# Tuning a minibinder against a YjbQ family protein

The target was a bacterial protein of the YjbQ family, possibly a single domain of it. Its site comprised an exposed β-strand and a neighbouring helix, and the 74-residue binder was modelled with its third strand paired along that exposed edge. All structures and binding effects here were computed rather than measured, and could be mistaken.

Target sequence: MQDLTDRVNAAVAGSGVREGLCCVFVHHTSASLILCENADPQVRGDLEAFAARLVPDGDPLFRHVDEGDDDMPAHVRTVLTHASLTIPVVDGRCDLGTWQGVYLWEHRTAAHRRRITISVMGA

Starting binder: SVTLKLDGGDEATVYYNPKNNFFELTLDLNMGNDDDDDYEEVFKVVIEKDDDDEKVVRVLAFSKDDDVEVVVKV

Modelled complex:
Amino acid sequence: MQDLTDRVNAAVAGSGVREGLCCVFVHHTSASLILCENADPQVRGDLEAFAARLVPDGDPLFRHVDEGDDDMPAHVRTVLTHASLTIPVVDGRCDLGTWQGVYLWEHRTAAHRRRITISVMGA
Amino acid sequence: SVTLKLDGGDEATVYYNPKNNFFELTLDLNMGNDDDDDYEEVFKVVIEKDDDDEKVVRVLAFSKDDDVEVVVKV
Repeated sequence: MQDLTDRVNAAVAGSGVREGLCCVFVHHTSASLILCENADPQVRGDLEAFAARLVPDGDPLFRHVDEGDDDMPAHVRTVLTHASLTIPVVDGRCDLGTWQGVYLWEHRTAAHRRRITISVMGA
Repeated sequence: SVTLKLDGGDEATVYYNPKNNFFELTLDLNMGNDDDDDYEEVFKVVIEKDDDDEKVVRVLAFSKDDDVEVVVKV
């Protein structure tokens, strides 16, 4: 997983928007977004381990195998999480909880390039 | 729009439409390594006016080792 919180905050700060919405969107079907606790990195470690147990690579349930053993599990994990997040902008900042971070969750095992758009609109 | 090349092969693209105050930051990230927690890049995006009262978007990229500033007219 990769922490996007500082990049999201930078987009909001650069926009000059004081009150509005910030949308974070992943342009992929095998990577996703979560809001997660950022105080203990073991929380994300446990989430990774749980997802790997819940939807293991190479699960014989899946009939779509042309793109490798990790492709359908990545799609399932993406369906179970978020393709987009909408975060309120209040007082020129994302209205996140004190320990709340925005994370990109890569579900494939090989190197991939991921495109994320952070859109900010308001007044 | 302006695209910046960042450390580790990442890219950031800034788009701003002042007519409707619509701002986008698009990240194109290289997700090659789960142990890449040393990736401490942050962005500071500043909208300013130049001497001709045209808006200029500055995108400041920060890594743990270096500061990088790019200035772009919109």

Each variant was compared with the parent sequence, the best design up to that point. Changed residues are always the binder's, and the partners they touch are the target's.

## Asn21 to His, Thr26 to Arg, Met31 to Arg

Asn21 hydrogen-bonded to the target's Gly122 backbone, Thr26 touched Arg115 and bonded to Thr117, and Met31 lay against Gln2, Leu104, Glu106 and Arg114. In a word, the prediction was worse. No reliable pose emerged; perhaps the added arginines were repelled by the target's own.

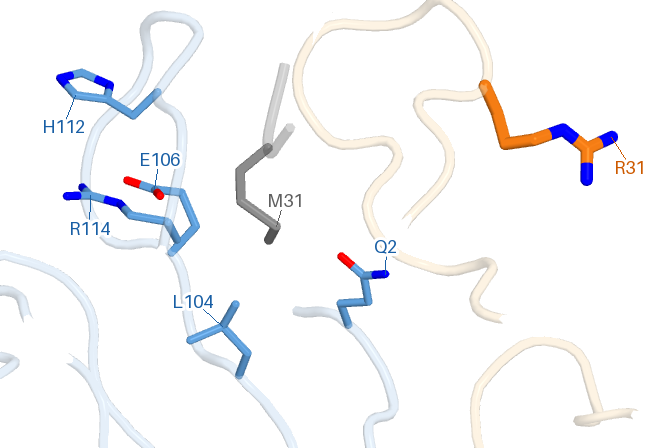
Met31 to Arg, laid onto the earlier pose, with the old side chain gray, the new one orange, and target residues including Leu104, Glu106 and Arg114 blue. Throughout, dashed lines are the polar contacts of just the one model drawn; a bond that most other predictions lack is treated as absent in the text.

## Phe23 to Leu, Glu41 to Gln, Phe43 to Leu

Phe23 covered target Ala11, Gly14, Ser15 and Val120, Phe43 leaned on Arg7, and Glu41 had no lasting partner. Carrying these changes, the binder was predicted to be stronger, and it became the parent. Leu23 kept Ala11, Ser15 and the backbone bond to Val120, Leu43 kept Arg7, and Gln41 gained a backbone hydrogen bond to Arg7. Smaller side chains may have let the binder settle closer.

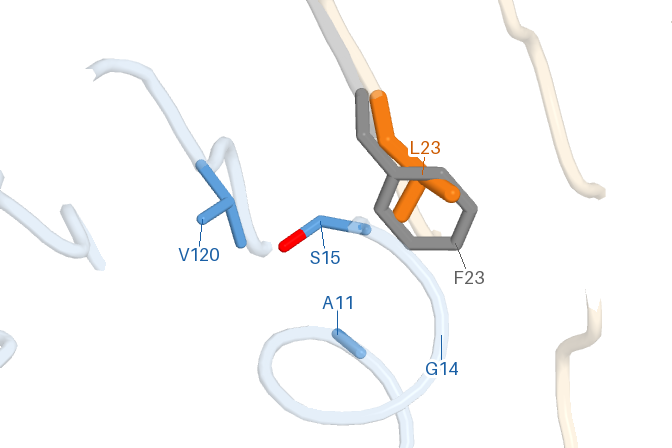
Phe23 to Leu, with target Ala11, Gly14, Ser15 and Val120.

## Leu25 to Ala, Asn30 to Asp

Leu25 sat against target Ala11 and Ile118, while Asn30 grazed His112 and Arg113. Set against the parent, the variant's computed binding was inferior. Its placement was uncertain, possibly because alanine left a gap between the target's helix and strand.

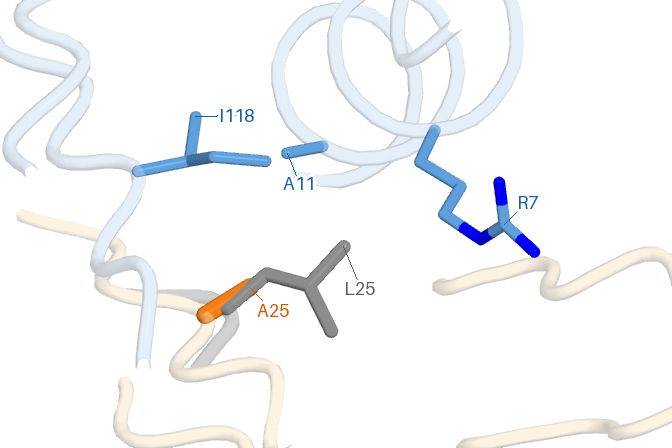
Leu25 to Ala, with target Arg7, Ala11 and Ile118.

## Leu23 to Ile, Leu25 to Tyr

Both leucines touched target Ala11, with Leu23 also reaching Ser15 and Leu25 reaching Ile118. The changes were predicted to strongly disfavor complex formation. No dependable pose remained, and I suspect that branching near the backbone or a bulky phenol fitted this groove poorly.

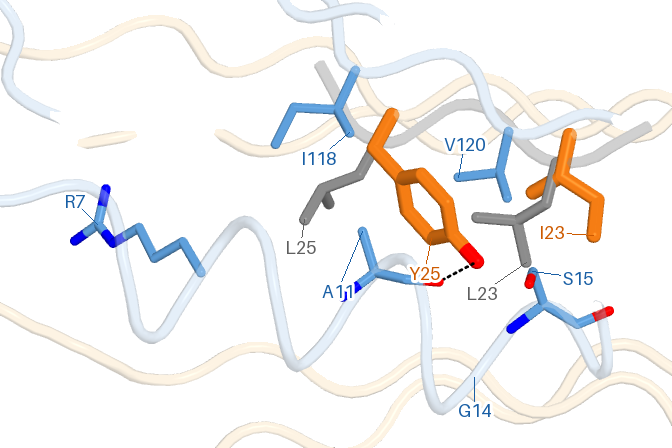
Leu23 to Ile and Leu25 to Tyr, with target Ala11, Ser15 and Ile118.

## Leu25 to Val, Leu29 to Gly

Leu25 touched target Ile118, and Leu29 rested on Ile116 while pairing with the Arg114 backbone. I would sum up the prediction as much worse. The binder could not be placed reliably. Glycine removes a side chain and loosens a strand, which may have compounded the shortening at 25.

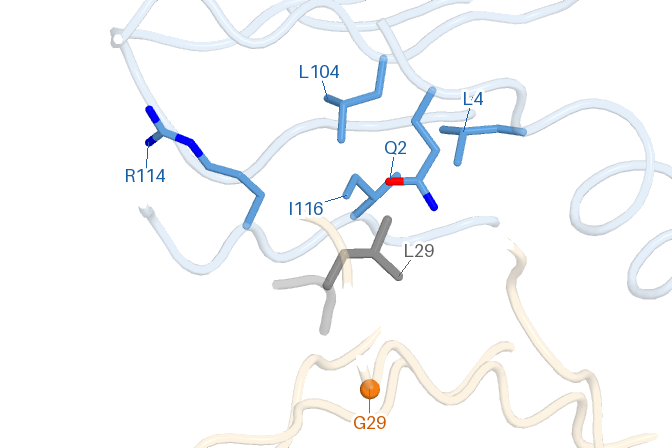
Leu29 to Gly, laid onto the earlier pose, with target Leu4, Arg114 and Ile116.

## Leu23 to Ile, Leu25 to Phe, Ile47 to Lys

The leucines flanked target Ala11, and Ile47 covered Gly14 and Ser15. With these changes, the binder was expected to be far weaker. There was no trustworthy complex to inspect, but crowding in the groove or a charge against the helix could have been responsible.

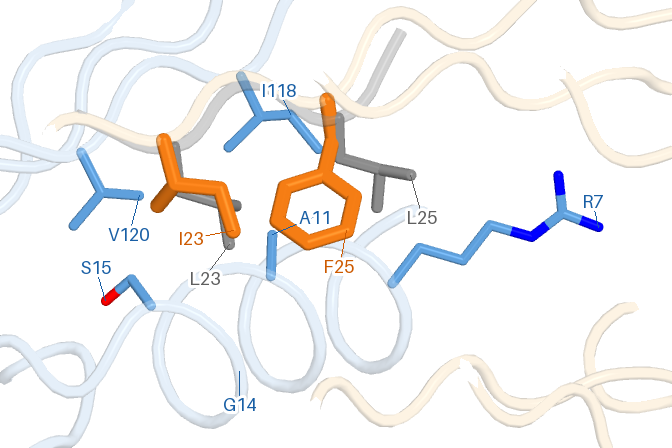
Leu23 to Ile and Leu25 to Phe, with target Ala11, Ile118 and Val120.

## Asp38 to Phe, Val45 to Ile

Asp38 had no stable partner, while Val45 touched target Gly14 and shared a backbone hydrogen bond with it. Modelled binding was superior to the parent's, and both changes were kept. Ile45 retained the packing without the bond, and Phe38 made no persistent contact here. The contacts did not explain the gain, though isoleucine may cover the bare glycine better.

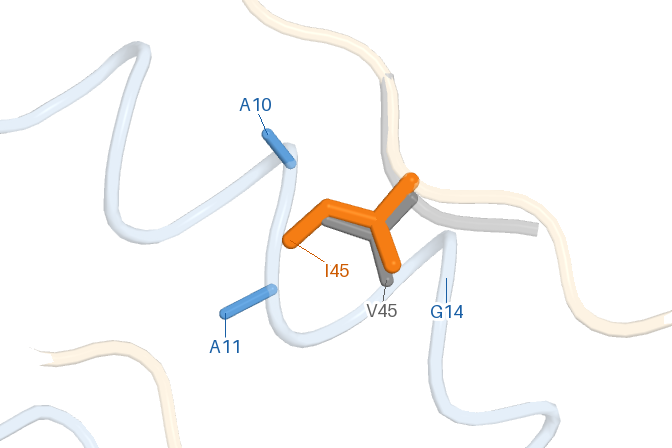
Val45 to Ile, with target Ala10, Ala11 and Gly14.

## Glu11 to Thr, Asn33 to Lys

The binder's Glu11 brushed target Arg113, and Asn33 had no regular partner. The pair was predicted to favor complex formation and was carried forward. Thr11 made no steady contact, Lys33 grazed Gln2, and the binder's Met31 exchanged packing on Gln2 for His112. A repositioned loop may have helped.

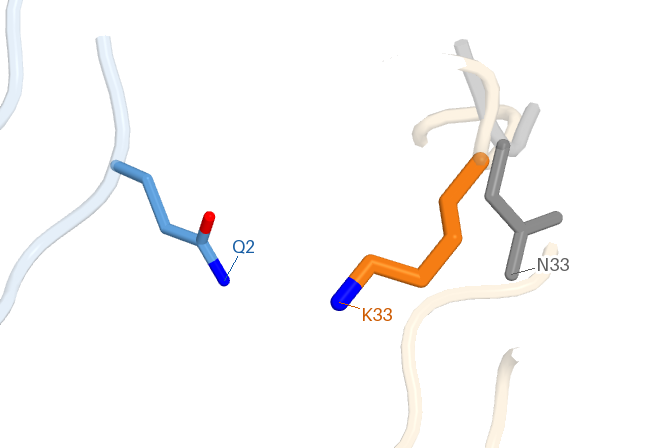
Asn33 to Lys, with target Gln2.

## Leu25 to Thr, Ile45 to Lys

Leu25 now touched target Arg7 as well as Ala11 and Ile118, and Ile45 covered Gly14. The computed verdict, in short, was far worse. No convincing pose was found, plausibly because polar groups had replaced two hydrophobic contacts with the helix.

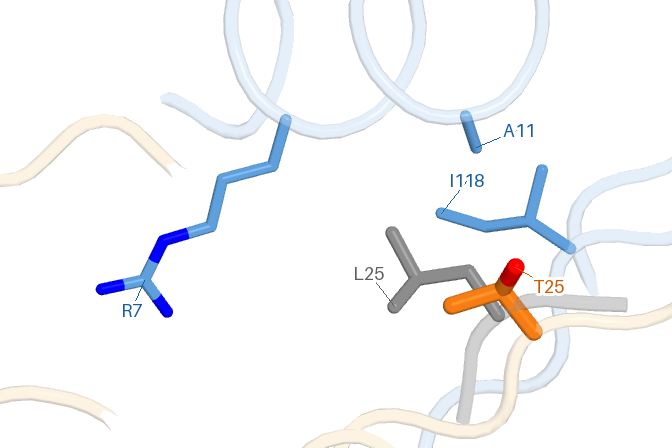
Leu25 to Thr, with target Arg7, Ala11 and Ile118.

## Asn21 to Tyr, Leu23 to Tyr

Asn21 lightly touched the target's C-terminal residues, Ser15 and Val17, while Leu23 lay on Ala11 and Ser15. Carrying both tyrosines, the binder was predicted to be much weaker. It had no well-defined position; the rings may have crowded this end of the site.

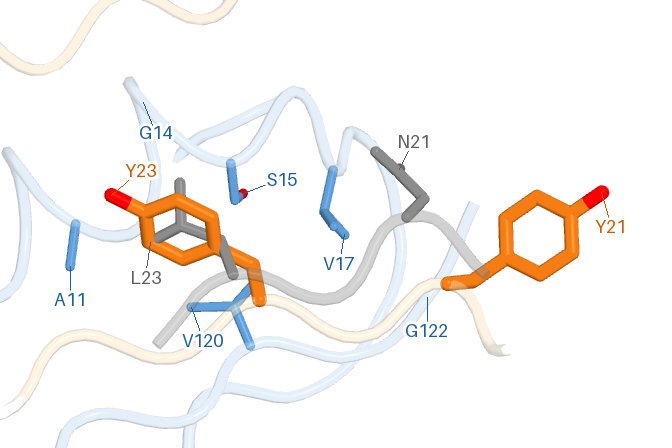
Asn21 to Tyr and Leu23 to Tyr, with target Ser15, Val17, Val120 and Gly122.

## Phe22 to Tyr, Leu27 to Tyr

Phe22 lay across target Ser119 and Met121, and Leu27 touched Arg7 while pairing with the Ile116 backbone. Against the parent, computed binding was greatly inferior. Without a reliable pose I could only suspect position 27, where the change in shape was larger and faced the helix.

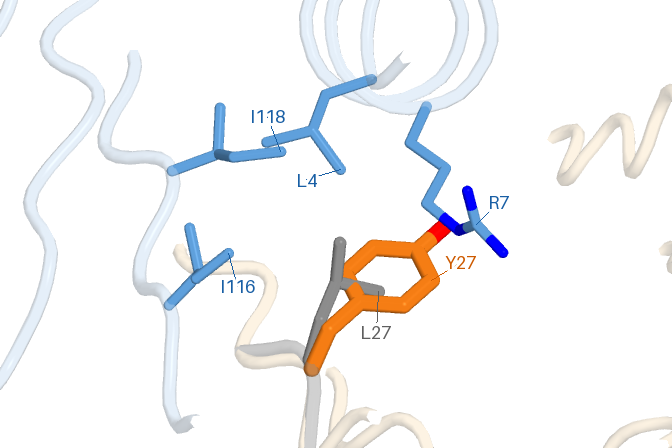
Leu27 to Tyr, with target Leu4, Arg7, Ile116 and Ile118.

## Phe22 to Trp, Leu23 to Val, Leu29 to Tyr

Phe22 touched target Ser119 and Met121, Leu23 touched Ala11 and Ser15, and Leu29 touched Ile116. These changes likely hindered complex formation severely, according to the prediction. The docking was unresolved, and with three contacts reshaped, none could be singled out.

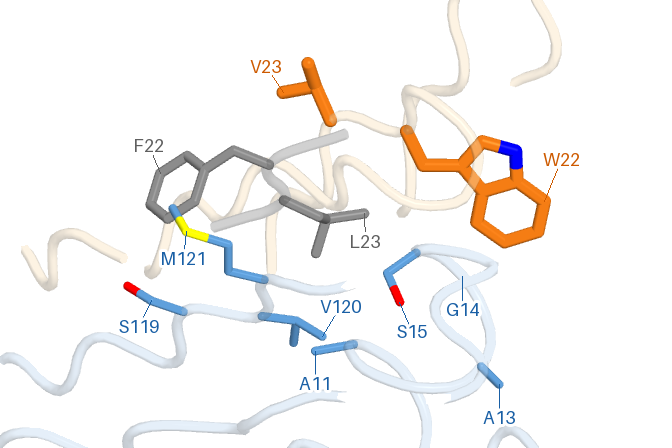
Phe22 to Trp and Leu23 to Val, laid onto the earlier pose, with target Ala11, Ser15, Ser119 and Met121.

## Leu23 to Tyr, Leu29 to Phe, Gln41 to Leu

The leucines sat at opposite ends of the groove, on target Ala11 and Ile116, and Gln41 made a backbone hydrogen bond to Arg7. Summed up, the prediction was much worse. Both variants with Tyr23 lacked a credible pose, suggesting that the ring was unwelcome, though neither isolated it.

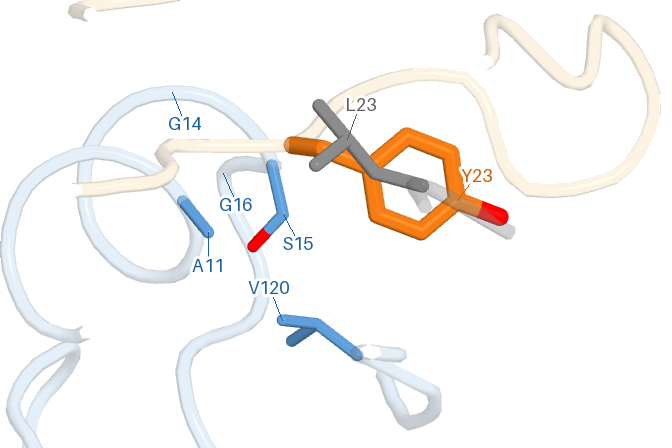
Leu23 to Tyr, laid onto the earlier pose, with target Ala11, Gly14, Ser15 and Val120.

## Asp34 to Leu, Val70 to Ala

Neither Asp34, in a loop, nor Val70, in a distant strand, consistently touched the target. With both changes, the binder was predicted to be stronger, and it became the parent. The replacements made no steady contacts either, leaving the gain unexplained.

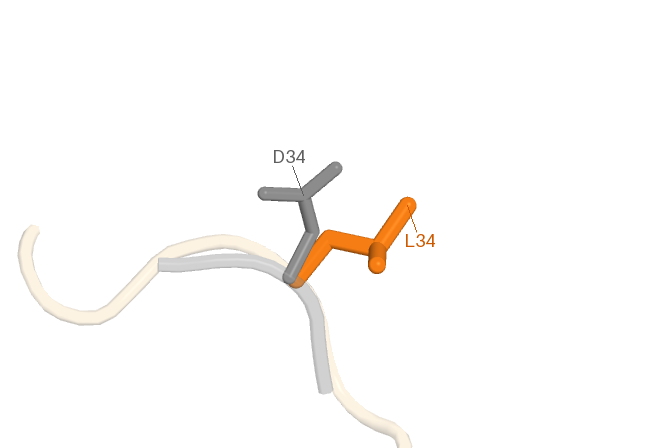
Asp34 to Leu, with no target residue close enough to draw.

## Leu25 to Met, Met31 to Glu

Leu25 bridged target Arg7, Ala11 and Ile118. Met31 lay among Leu104, Glu106, His112 and Arg114, with a backbone bond to His112. Beside the parent, the variant's modelled binding was inferior. Met25 lost its packing on Ile118, and Glu31 left its pocket to touch only Ala111, although the binder's Asp28 gained packing on Arg113. A carboxylate probably sat poorly near Leu104 and Glu106.

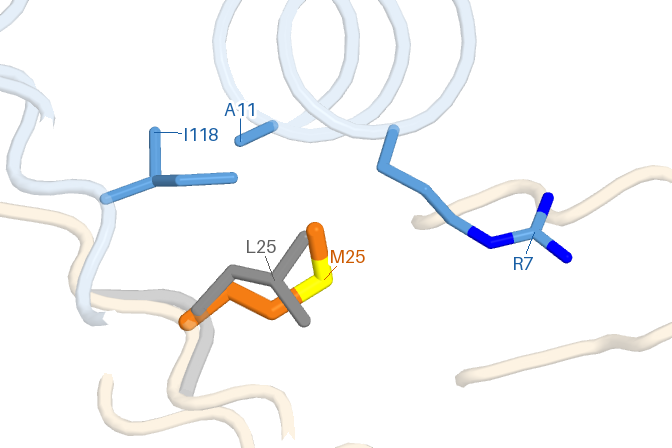
Leu25 to Met, with target Arg7, Ala11 and Ile118.

## Leu25 to Val, Thr26 to Asn, Asn30 to Thr

Leu25 spanned the groove, Thr26 touched target Arg115 and bonded to Thr117, and Asn30 grazed His112 and Arg113. The changes were predicted to disfavor complex formation. Val25 kept its backbone pairing but packed only on Ala11, apparently too short to bridge. Asn26 kept Thr117 but lost Arg115, and Thr30 bonded to Arg113, while the binder's Glu24 lost its bond to Ser119. The survival of a pose with Val25 hinted that Gly29 had contributed to the earlier collapse.

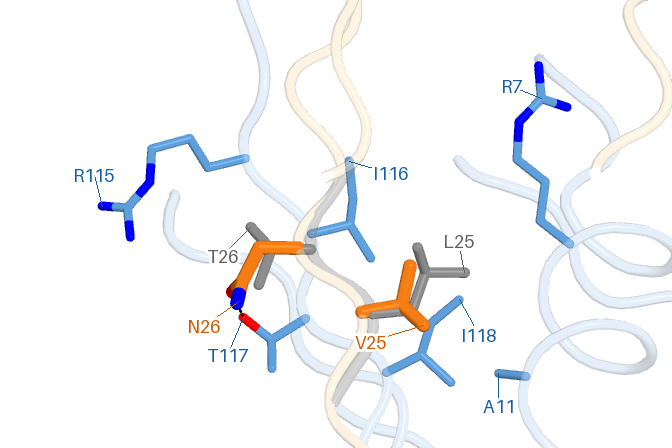
Leu25 to Val and Thr26 to Asn, with target Ala11, Arg115, Thr117 and Ile118.

## Asp10 to Ser, Phe22 to Val, Asp53 to Gly

The binder's Asp10 skimmed target Gln2 and Arg113, Phe22 covered Ser119 and Met121, and Asp53 had no steady partner. In a word, the prediction was better, and all three were kept. Ser10 and Val22 touched the target only lightly, and Gly53 made no lasting contact. The binder's Met31 and Leu34 gained packing on Gln2, and Glu24 traded its Ser119 hydrogen bond for packing. The ring at 22 seemed dispensable, perhaps because valine suits a strand well.

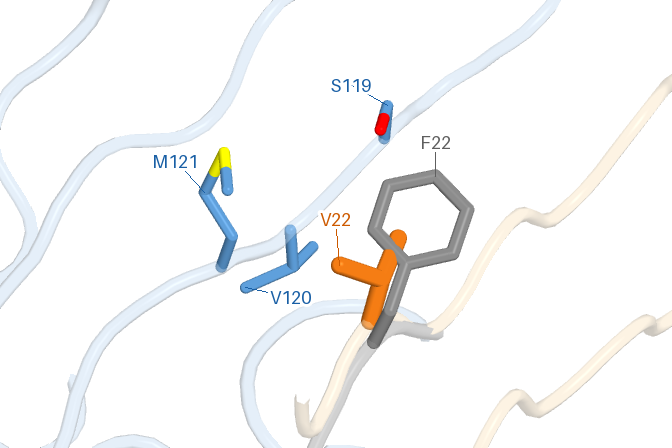
Phe22 to Val, with target Ser119, Val120 and Met121.

## Asp37 to Ser, Lys49 to Tyr, Asp67 to Lys

None of these residues kept contact with the target. Carrying the changes, the binder was expected to be weaker than the parent. The new residues also lacked steady partners, so the contacts offered no explanation.

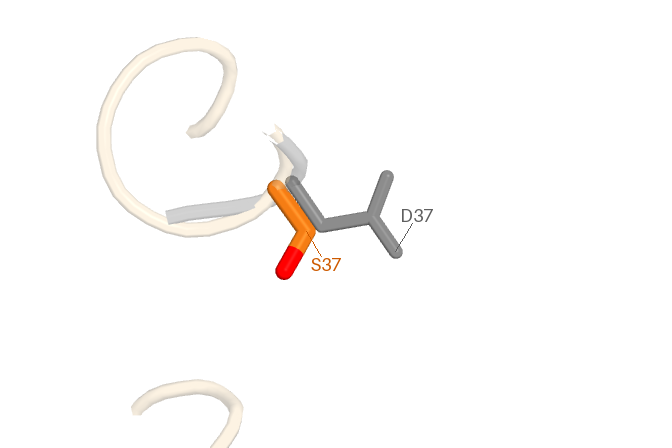
Asp37 to Ser, with no target residue close enough to draw.

## Leu29 to Phe, Leu43 to Ala

Leu29 rested on target Ile116, and Leu43 on Arg7. Compared with the parent, predicted binding was far inferior. Phe29 added contacts with Leu4, Arg7 and Leu104, but Ala43 lost Arg7 and merely grazed Ala10. The binder's Phe38 and Tyr39 lost hydrogen bonds to Arg7 and Gln2, respectively, and Met31 traded Gln2 for Glu106. Either the ring or the truncation may have unsettled the cover around Arg7.

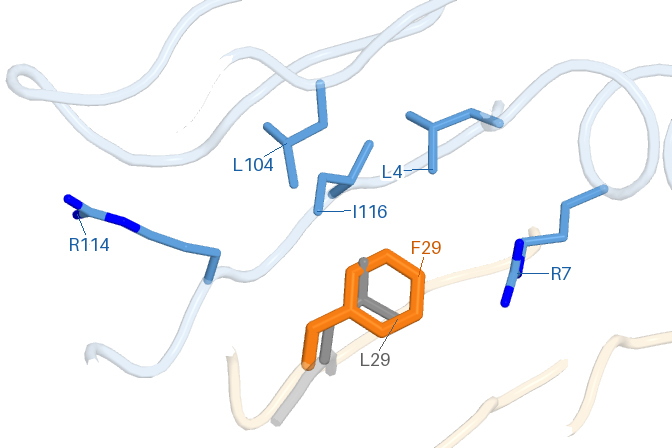
Leu29 to Phe, with target Leu4, Arg7, Leu104 and Ile116.

## What this target wants from a binder

The best design was the variant that introduced Ser10, Val22 and Gly53. It also carried Thr11, Leu23, Lys33, Leu34, Phe38, Gln41, Leu43, Ile45 and Ala70, and was predicted to bind far better than the start, with a confidently modelled interface.

Final binder: SVTLKLDGGSTATVYYNPKNNVLELTLDLNMGKLDDDFYEQVLKIVIEKDDDGEKVVRVLAFSKDDDVEAVVKV

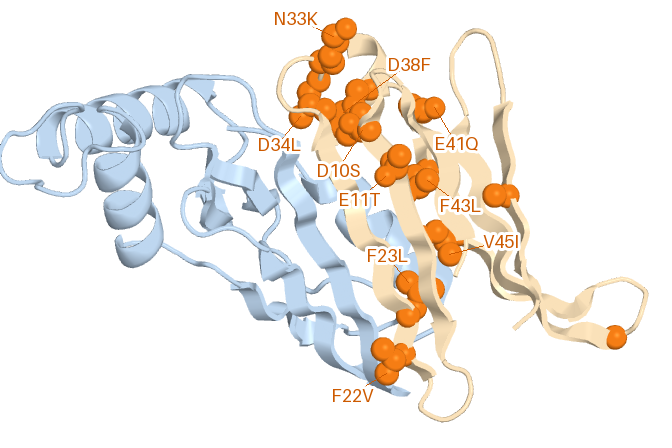
The final complex, with the target pale blue, the binder pale orange, and side chains differing from the start as orange spheres.

The predictions favored a binder strand paired with the target's backbone from His112 to Val120, presenting leucines at 23, 25, 27 and 29 toward the groove beside the helix. On the strand's other face, the binder's Thr26 hydrogen-bonded to target Thr117 and Asp28 formed a salt bridge with Arg113, while a small valine sufficed at 22. Beyond the strand, uncharged Met31 fitted against target Leu104, His112 and Arg114.

Along the helix, the models favored the binder's Phe38, Gln41 and Leu43 around target Arg7, with Ile45 and Ile47 covering Gly14 and Ser15. They argued against aromatic, shortened or polar replacements for the four leucines, and against charges at 31, 45 or 47. Every variant that altered Leu25 was predicted to be worse, though changes always came in groups, so these preferences remain inferences.